# Minibinder mutations against homogentisate 1,2-dioxygenase

The target is homogentisate 1,2-dioxygenase from Alphaproteobacteria.

Target sequence: MAAWASPGDRVAATDVAGLPAAMLAIGEAARVKLLPTPAVRYPLRPEKPGGSVSFGGLVRLHVSAPGTYRIALGSGAWIDLVAEGKAVASTAHGHGPDCSGIRKMVDFPLETGDYTLQIAANGADAITVLAVKLP

Starting binder sequence: MLTPRERLLRALEERGVRDVRSLEDALAVLEEARKSPDLSSFYPLLRRAYDAGDRRALLEVVQWTIDYLRGRR

Structure prediction before any mutation:
């Protein structure tokens, strides 16, 4: 979890065309700047869209090895990992260790390839995110 | 004796999802959310929905806060 303590800055995309400039590196925490939800064109409508009072955005993950990946978040925002127009089913979730600053963790079984991480319904215009491959 | 988190969950269940017209109760919930480290990400949503007078948004965010506190995804 040392990576979680030293996030780099990123700016989320508002649509698929912006994803090449909005990469999230696995193993590296990022403080992701988000946009007002109405400005985001989600490829797949989030179950918790948050409406006009919230912030969201899109980032891309490149997965280089199949496995279970954990997405850790600094807030309780809603997330989906999307490939080919479909959300990946999560296999586990939790709030994160006490005193860690992590507020949500969601585990996804992933294949190699690119995924869109949809971040929705966040209360602030930034969120810390870390994606890691589990052993 | 209930922990601060348990008191907040009880208050949200009693006030936020059952009665749209309980804006006074929403203020109490907002204050507890502001004090709770677990809810730092939800307080701004609650506050903005309350300040905007957007009752639908307020109830939705309250329900999501309850789901989150109960360990739902």
């Amino acid at each position: 979890m040392a990576a979680w303590a030293s996030p780099g800055d990123r700016v989320a995309a508002t649509d698929v065309a912006g994803l090449p400039a909005a990469m999230l590196a696995i193993g590296e925490a990022a403080r992701v700047k988000l946009l007002p939800t109405p400005a985001v064109r989600y490829p797949l409508r989030p179950e918790k869209p948050g409406g006009s009072v919230s912030f969201g955005g899109l980032v891309r993950l490149h997965v280089s090895a199949p496995g279970t990946y954990r997405i850790a978040l600094g807030s309780g925002a809603w997330i989906d990992l999307v490939a080919e127009g479909k959300a990946v089913a999560s296999t586990a979730h939790g709030h994160g260790p006490d005193c860690s600053g992590i507020r949500k963790m969601v585990d996804f079984p992933l294949e190699t390839g690119d995924y869109t991480l949809q971040i929705a319904a966040n209360g602030a215009d930034a969120i810390t995110v870390l994606a890691v491959k589990l052993p | 004796m209930l922990t601060p988190r348990e008191r907040l969950l009880r208050a949200l269940e009693e006030r936020g999802v059952r009665d749209v017209r309980s804006l006074e109760d929403a203020l109490a919930v907002l204050e507890e959310a502001r004090k709770s480290p677990d809810l730092s990400s939800f307080y701004p949503l609650l506050r903005r929905a309350y300040d905007a007078g957007d009752r639908r948004a307020l109830l939705e965010v309250v329900q999501w806060t309850i789901d989150y506190l109960r360990g739902r995804r």

Every structure and outcome here reflects a computational prediction of the interface, not a laboratory measurement.

## Asp38 to Glu

Asp38 sits in a binder loop and only grazes the target's Arg103. Mutating it to Glu leaves predicted binding about the same. The longer side chain brushes the target's His95 and Arg103 but engages neither firmly, which may be why the extra reach matters little. The starting design remains the parent sequence, the best so far and the basis for the next mutant.

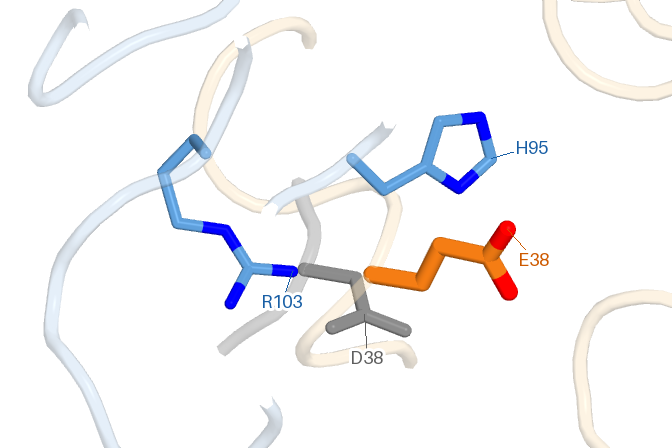
Asp38 to Glu beside target His95 and Arg103, with the old side chain gray, the new one orange and target residues blue. The close-ups each come from a single predicted structure, whose polar contacts are dashed; some don't hold up in repeat predictions, and the text doesn't count them.

## Ala52 to Arg

Ala52, in the binder's third helix, has no consistent contact with the target. With Arg in its place, the mutant is predicted to bind better. Arg52 hydrogen bonds to the backbone of target Ser52 and rests against Val53, so a long side chain appears to span a gap that a methyl group cannot. Arg52 is carried forward.

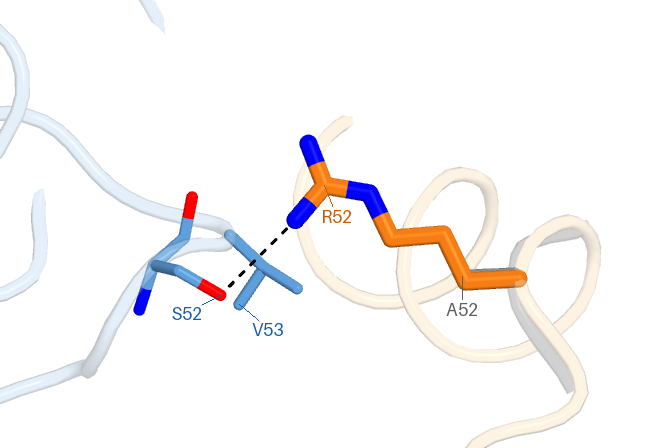
Ala52 to Arg, shown with target Ser52 and Val53.

## Pro44 to Asn

Pro44, also in helix 3, lies against the target's Gly123. Replacing it with Asn is predicted to improve binding. Asn44 keeps that contact and adds a hydrogen bond to the Gly123 backbone, a plausible source of the gain, since an amide can donate a hydrogen bond and proline cannot.

Elsewhere, binder Ser41 gains a hydrogen bond to target Asn122 and binder Asp38 pairs with target Arg103, while the salt bridges from binder Asp67 and Arg73 disappear. This mutant becomes the parent sequence.

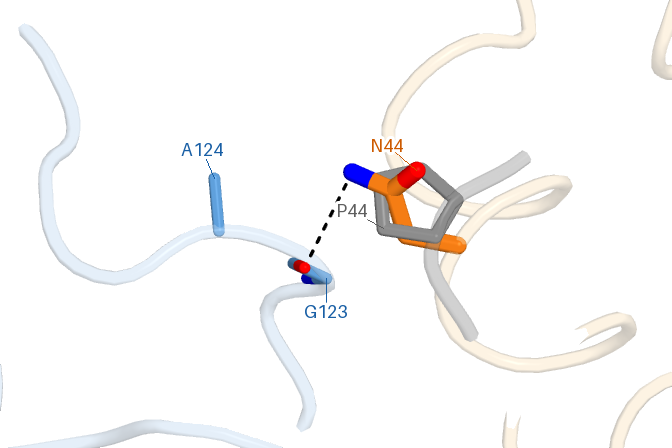
Pro44 to Asn next to target Gly123 and Ala124.

## Arg48 to Phe and Tyr68 to Asp

Arg48, in helix 3, hydrogen bonds to the backbone of target Val53 and Gly123. Tyr68, in helix 4, lies against target His95 and Lys104 and hydrogen bonds to the Arg103 backbone. The mutant carrying Phe48 and Asp68 is a far poorer predicted binder.

No reliable bound arrangement emerges, so there are no new contacts to read. Phe cannot make arginine's side-chain hydrogen bonds and Asp lacks tyrosine's ring, but this pair alone cannot apportion the loss. Neither mutation is kept.

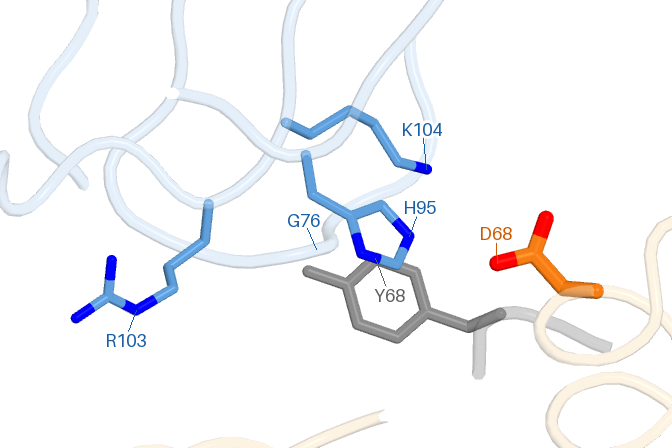
Tyr68 to Asp, overlaid on the parent's pose, with target Gly76, His95, Arg103 and Lys104.

## Ser41 to Tyr

From helix 3, Ser41 hydrogen bonds to the target's Asn122 and to the backbone of Gly123. Tyr at this position is predicted to weaken binding. Its ring lies on target Ser75 and Gly76, and it hydrogen bonds to the backbone of Ala77 and Ala121. However, serine's bonds are gone, as is the salt bridge from binder Asp38 to target Arg103. Accommodating the ring probably costs more than its contacts return, and Ser41 stays.

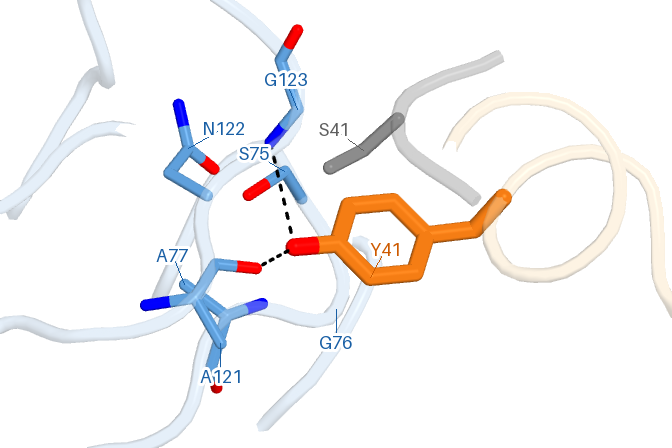
Ser41 to Tyr among target Ser75, Gly76, Ala77, Ala121, Asn122 and Gly123.

## Asn44 to Asp

Binder Asn44 touches target Gly123 and hydrogen bonds to its backbone. The Asp mutant, nearly identical in shape, is expected to be a weaker binder. Asp44 still touches Gly123 but loses the bond. A carboxylate has no hydrogen to donate, which suggests that the target backbone wants a donor here. The parent sequence keeps Asn44.

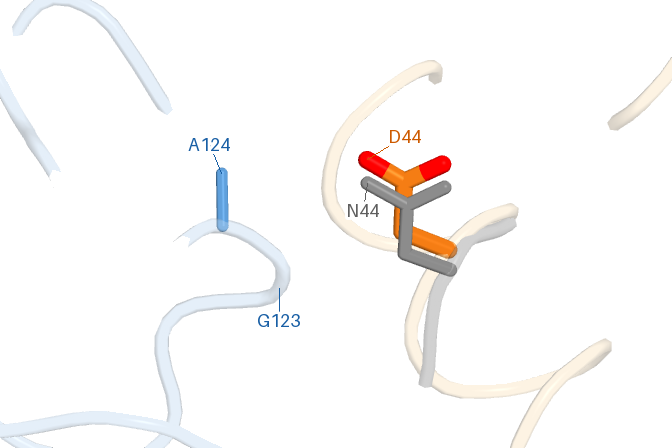
Asn44 to Asp, with target Gly123 and Ala124.

## Arg48 to Ile

Binder Arg48 leans on target Val53 while bonding to the backbone of both Val53 and Gly123. Changing it to Ile is predicted to impair binding. Ile48 preserves the Val53 contact but makes neither hydrogen bond. Nonpolar contact alone seems a poor substitute for a guanidinium group that links two target loops, a reading that also fits the earlier mutant containing Phe48. Arg48 is retained.

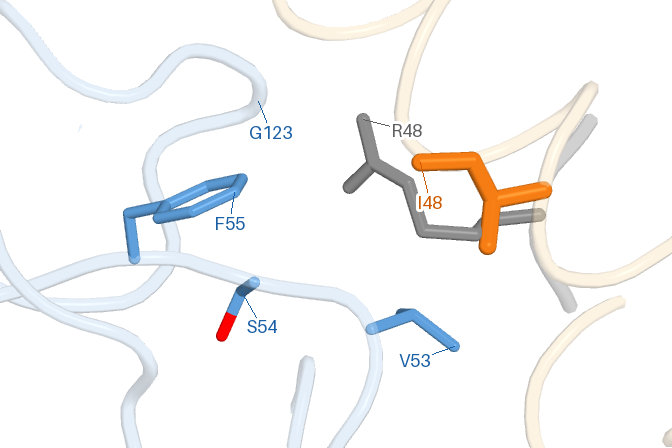
Arg48 to Ile near target Val53, Ser54, Phe55 and Gly123.

## Glu60 to Asn and Arg73 to Lys

Glu60, in helix 4, touches target Pro49. Arg73, at the binder's C-terminus, lies against target Trp78, His93 and Val106 and hydrogen bonds to the Ile79 backbone. With Asn60 and Lys73 together, the mutant is predicted to bind about as well as the parent sequence.

Asn60 makes no lasting target contact, and Lys73 keeps only Trp78 and His93. The lost contacts may be worth little, although the two mutations could also offset each other. The parent sequence is unchanged.

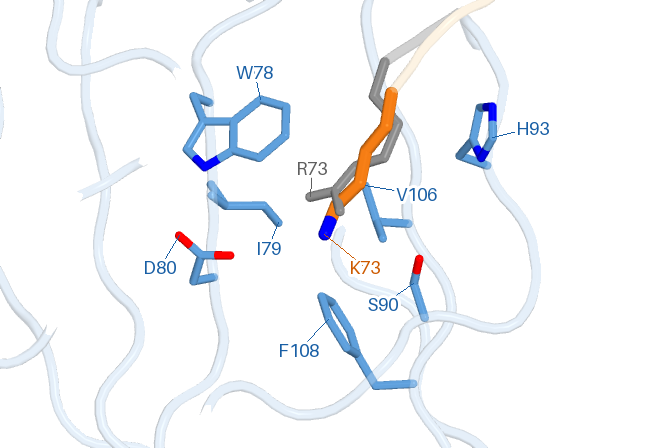
Arg73 to Lys, with target Trp78, Ile79, Asp80, Ser90, His93, Val106 and Phe108.

## Tyr68 to Lys

Binder Tyr68 rests on target His95 and Lys104, bonds to the Arg103 backbone, and uses its own backbone to bond to His95. The Lys mutant is predicted to bind worse. Those contacts vanish, and Lys68 places a positive charge close to target Lys104. Repulsion may contribute, but the mutant containing acidic Asp68 also fares badly, so loss of the ring and its hydroxyl could matter in both. Tyr68 stays.

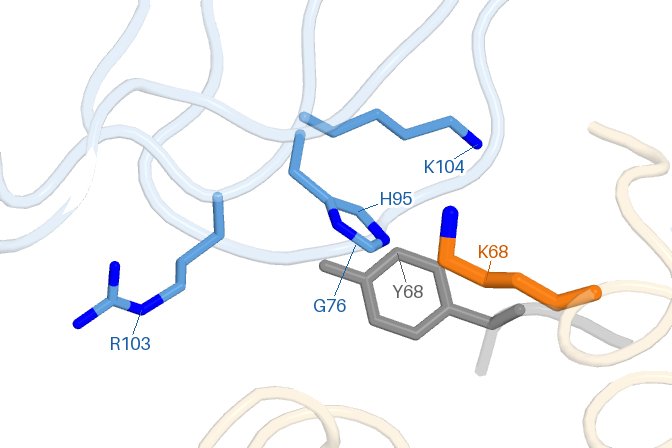
Tyr68 to Lys beside target Gly76, His95, Arg103 and Lys104.

## Ser41 to Ile

Binder Ser41 hydrogen bonds with target Asn122 and Gly123. Substituting Ile is predicted to weaken binding greatly, and the mutant cannot be placed on the target with any certainty. Ile has no hydroxyl and adds branched bulk close to the helix backbone. Together with the Tyr mutant, this suggests a tight site suited to a small polar residue. The mutation is dropped.

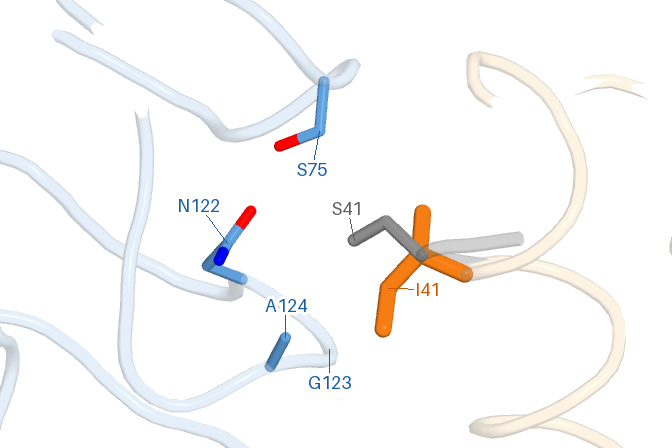
Ser41 to Ile, superimposed on the parent's pose, with target Ser75, Asn122, Gly123 and Ala124.

## Arg73 to Met

The binder's terminal Arg73 contacts the target strand residues Trp78, Ile79, His93 and Val106. Mutation to Met makes essentially no difference to predicted binding. Met73 gives up those contacts and instead bonds through its backbone to target Lys104, while binder Asp67 regains a salt bridge with target Lys48. As with Lys73, arginine's contacts look dispensable, perhaps because a chain end rearranges easily. Arg73 remains in the parent sequence.

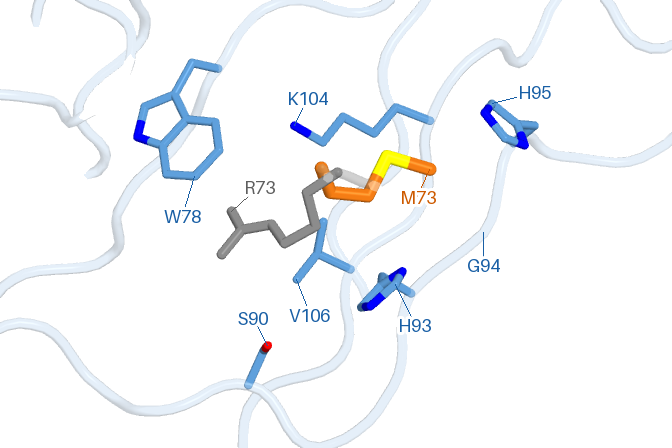
Arg73 to Met, with target Trp78, Ser90, His93, Gly94, His95, Lys104 and Val106.

## Trp64 to Arg

Trp64 projects from helix 4 onto the target's Lys48, Gly76, Ala77, Trp78 and Ala121. The Arg mutant is expected to be a much weaker binder, and it yields no trustworthy model of the complex. The broad indole ring probably covers this largely nonpolar patch in a way that a flexible, charged side chain cannot. Arg would also bring positive charge toward target Lys48. Trp64 is kept.

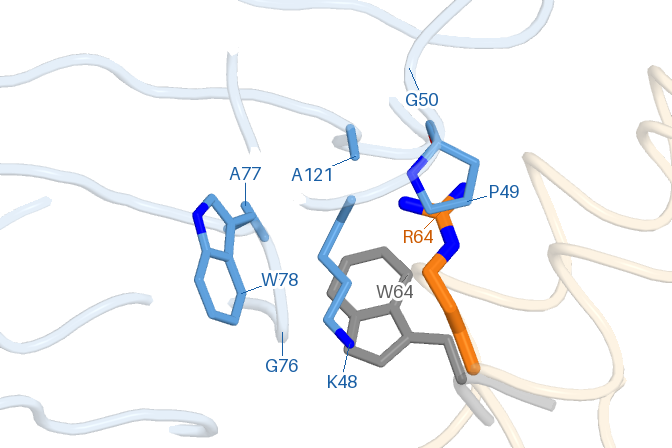
Trp64 to Arg, laid over the parent's pose, with target Lys48, Pro49, Gly50, Gly76, Ala77, Trp78 and Ala121.

## Asn44 to Phe

Binder Asn44 sits against target Gly123, bonded to its backbone. Putting Phe here gives a poorer predicted binder. The ring finds no stable target contact, and binder Ser41 loses its hydrogen bond to target Asn122. Pro, Asp and Phe all lack a side-chain donor and all rank below Asn, which supports the idea that its hydrogen bond matters. Asn44 stays.

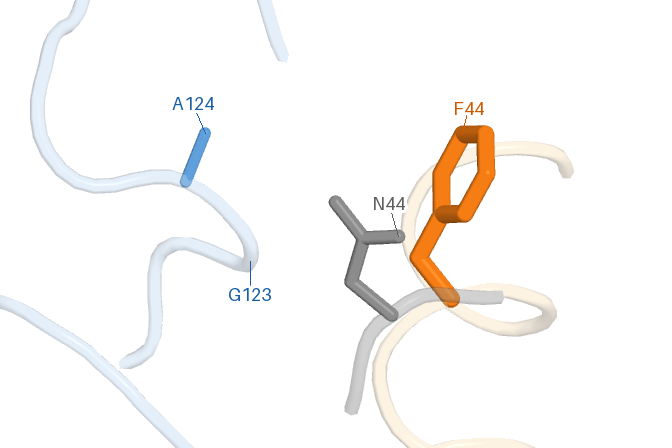
Asn44 to Phe alongside target Gly123 and Ala124.

## Leu45 to Met

Leu45, in helix 3, nestles against two target loops, touching Val53 and Ser54 in one and Asn122 and Gly123 in the other. Met at this position is predicted to strengthen binding. It keeps all those contacts and also reaches target Ala121, possibly because an unbranched side chain can extend farther in. Salt bridges also return between binder Asp67 and target Lys48 and between binder Arg73 and target Asp80. Met45 enters the parent sequence.

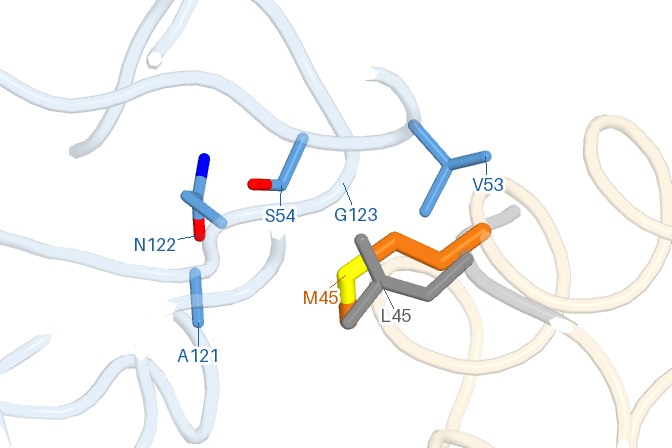
Leu45 to Met among target Val53, Ser54, Ala121, Asn122 and Gly123.

## Asp38 to Lys

In the current parent sequence, loop residue Asp38 forms a salt bridge with target Arg103. Reversing its charge with Lys is predicted to improve binding. Lys38 lies along target His95 and Arg103, hydrogen bonds to His95 and forms a salt bridge with Asp98. Since Glu made no difference in the starting design, the benefit probably comes from reach combined with positive charge. Lys38 is carried forward.

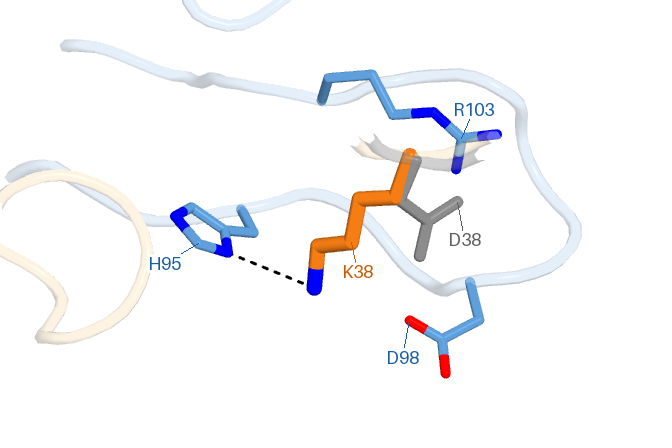
Asp38 to Lys, with target His95, Asp98 and Arg103.

## Ser41 to Asn and Arg73 to Phe

Binder Ser41 bonds to target Asn122 and Gly123. Binder Arg73 now touches target Trp78, His93, Val106 and Phe108, with polar links to Ile79, Asp80 and Lys104. The mutant combining Asn41 and Phe73 is predicted to bind worse.

Asn41 hydrogen bonds to target Ser75 and to the backbone of Gly76, Ala121 and Gly123, while Phe73 rests on target Lys48, Trp78 and Lys104. Yet binder Asn44 and Arg52 lose hydrogen bonds to the target. The earlier sensitivity of position 41 makes Asn41 a suspect, but neither mutation is tested alone. Both are set aside.

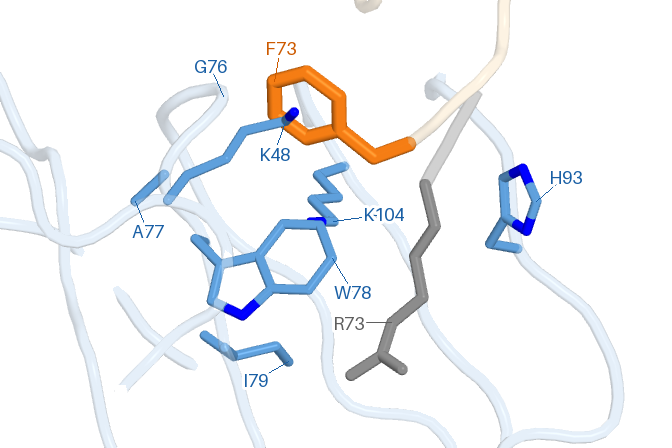
Arg73 to Phe, with target Lys48, Gly76, Ala77, Trp78, Ile79, His93 and Lys104.

## Met45 to Leu

Binder Met45 contacts target Val53, Ser54, Ala121, Asn122 and Gly123. Returning it to Leu, now with Lys38 present, is predicted to impair binding severely. Leu45 no longer reaches Ala121, and binder Arg73 loses its salt bridge with target Asp80. The direction agrees with the earlier comparison of these residues, but such modest contact changes do not explain the size of the drop. The parent sequence keeps Met45.

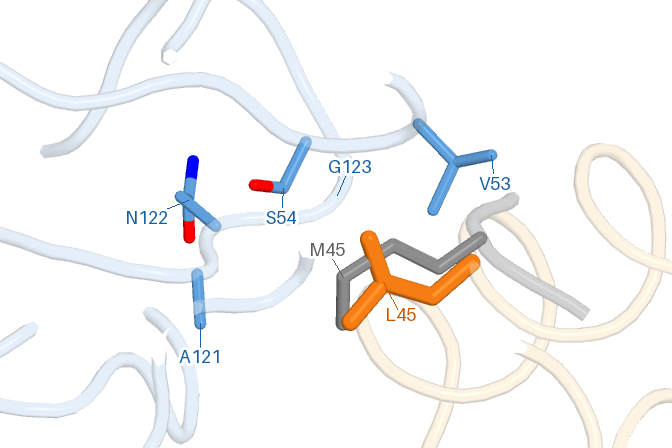
Met45 to Leu beside target Val53, Ser54, Ala121, Asn122 and Gly123.

## Met45 to Leu and Val62 to Ala

Binder Met45 spans the target loops bearing Val53 and Ala121, whereas Val62, in helix 4, has no persistent target contact. With Leu45 and Ala62 together, the mutant is a better predicted binder and becomes the parent sequence.

Leu45 again misses Ala121, and Ala62 makes no regular target contact. Binder Arg73 gains a hydrogen bond to target Ser90 but again loses its salt bridge. Only Ala62 separates this mutant from the previous one, so it accounts for the recovery when Leu45 is present. The contacts do not explain why, though a smaller side chain might let the binder's helices settle differently.

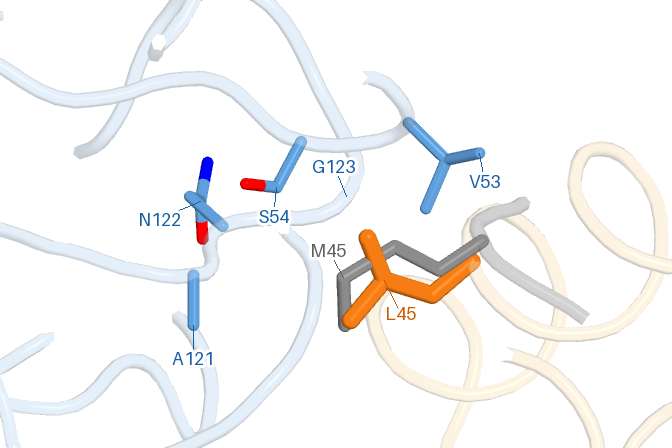
Met45 to Leu in the double mutant, with target Val53, Ser54, Ala121, Asn122 and Gly123.

## The best design and what the target favors

The best design carries Asp38 to Lys, Pro44 to Asn, Ala52 to Arg and Val62 to Ala. It is predicted to bind far better than the starting design, and its interface is modelled with confidence.

Best binder sequence: MLTPRERLLRALEERGVRDVRSLEDALAVLEEARKSPKLSSFYNLLRRAYDRGDRRALLEVAQWTIDYLRGRR

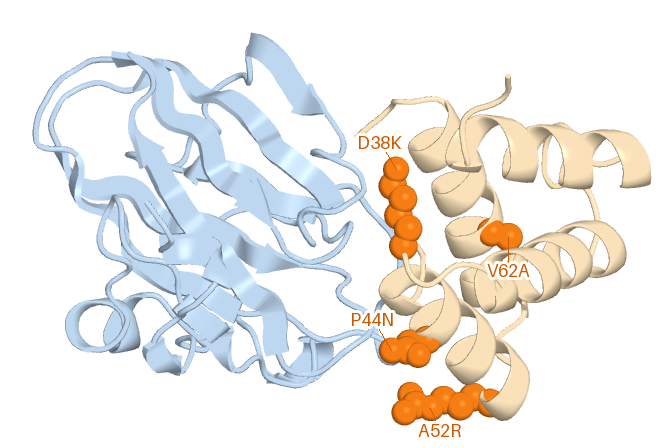
The whole final complex, with the target pale blue, the binder pale orange and side chains that differ from the start as orange spheres.

The predictions favor a binder whose third helix offers hydrogen bonds to the backbone of the target's loops. That means a small Ser at position 41 and an Asn at 44 facing target Gly123, an Arg at 48 linking target Val53 and Gly123, and an Arg at 52 reaching target Ser52. On helix 4 they favor aromatic residues, with Trp64 covering the patch around target Ala77 and Trp78, and Tyr68 against target His95 and Lys104.

Binder position 45 holds a hydrophobic side chain whose best identity may depend on context. Met is favored over Leu alongside Val62, but Leu with Ala62 ranks higher still, and Met with Ala62 is untested. Lys is preferred at binder position 38, although only its contact with target Arg103 persists in the best design. Position 73 tolerates Met, and Lys when paired with Asn60.

The predictions argue against bulk at binder position 41, side chains unable to donate hydrogen bonds at 44 and 48, and charged replacements for the aromatic rings at 64 and 68.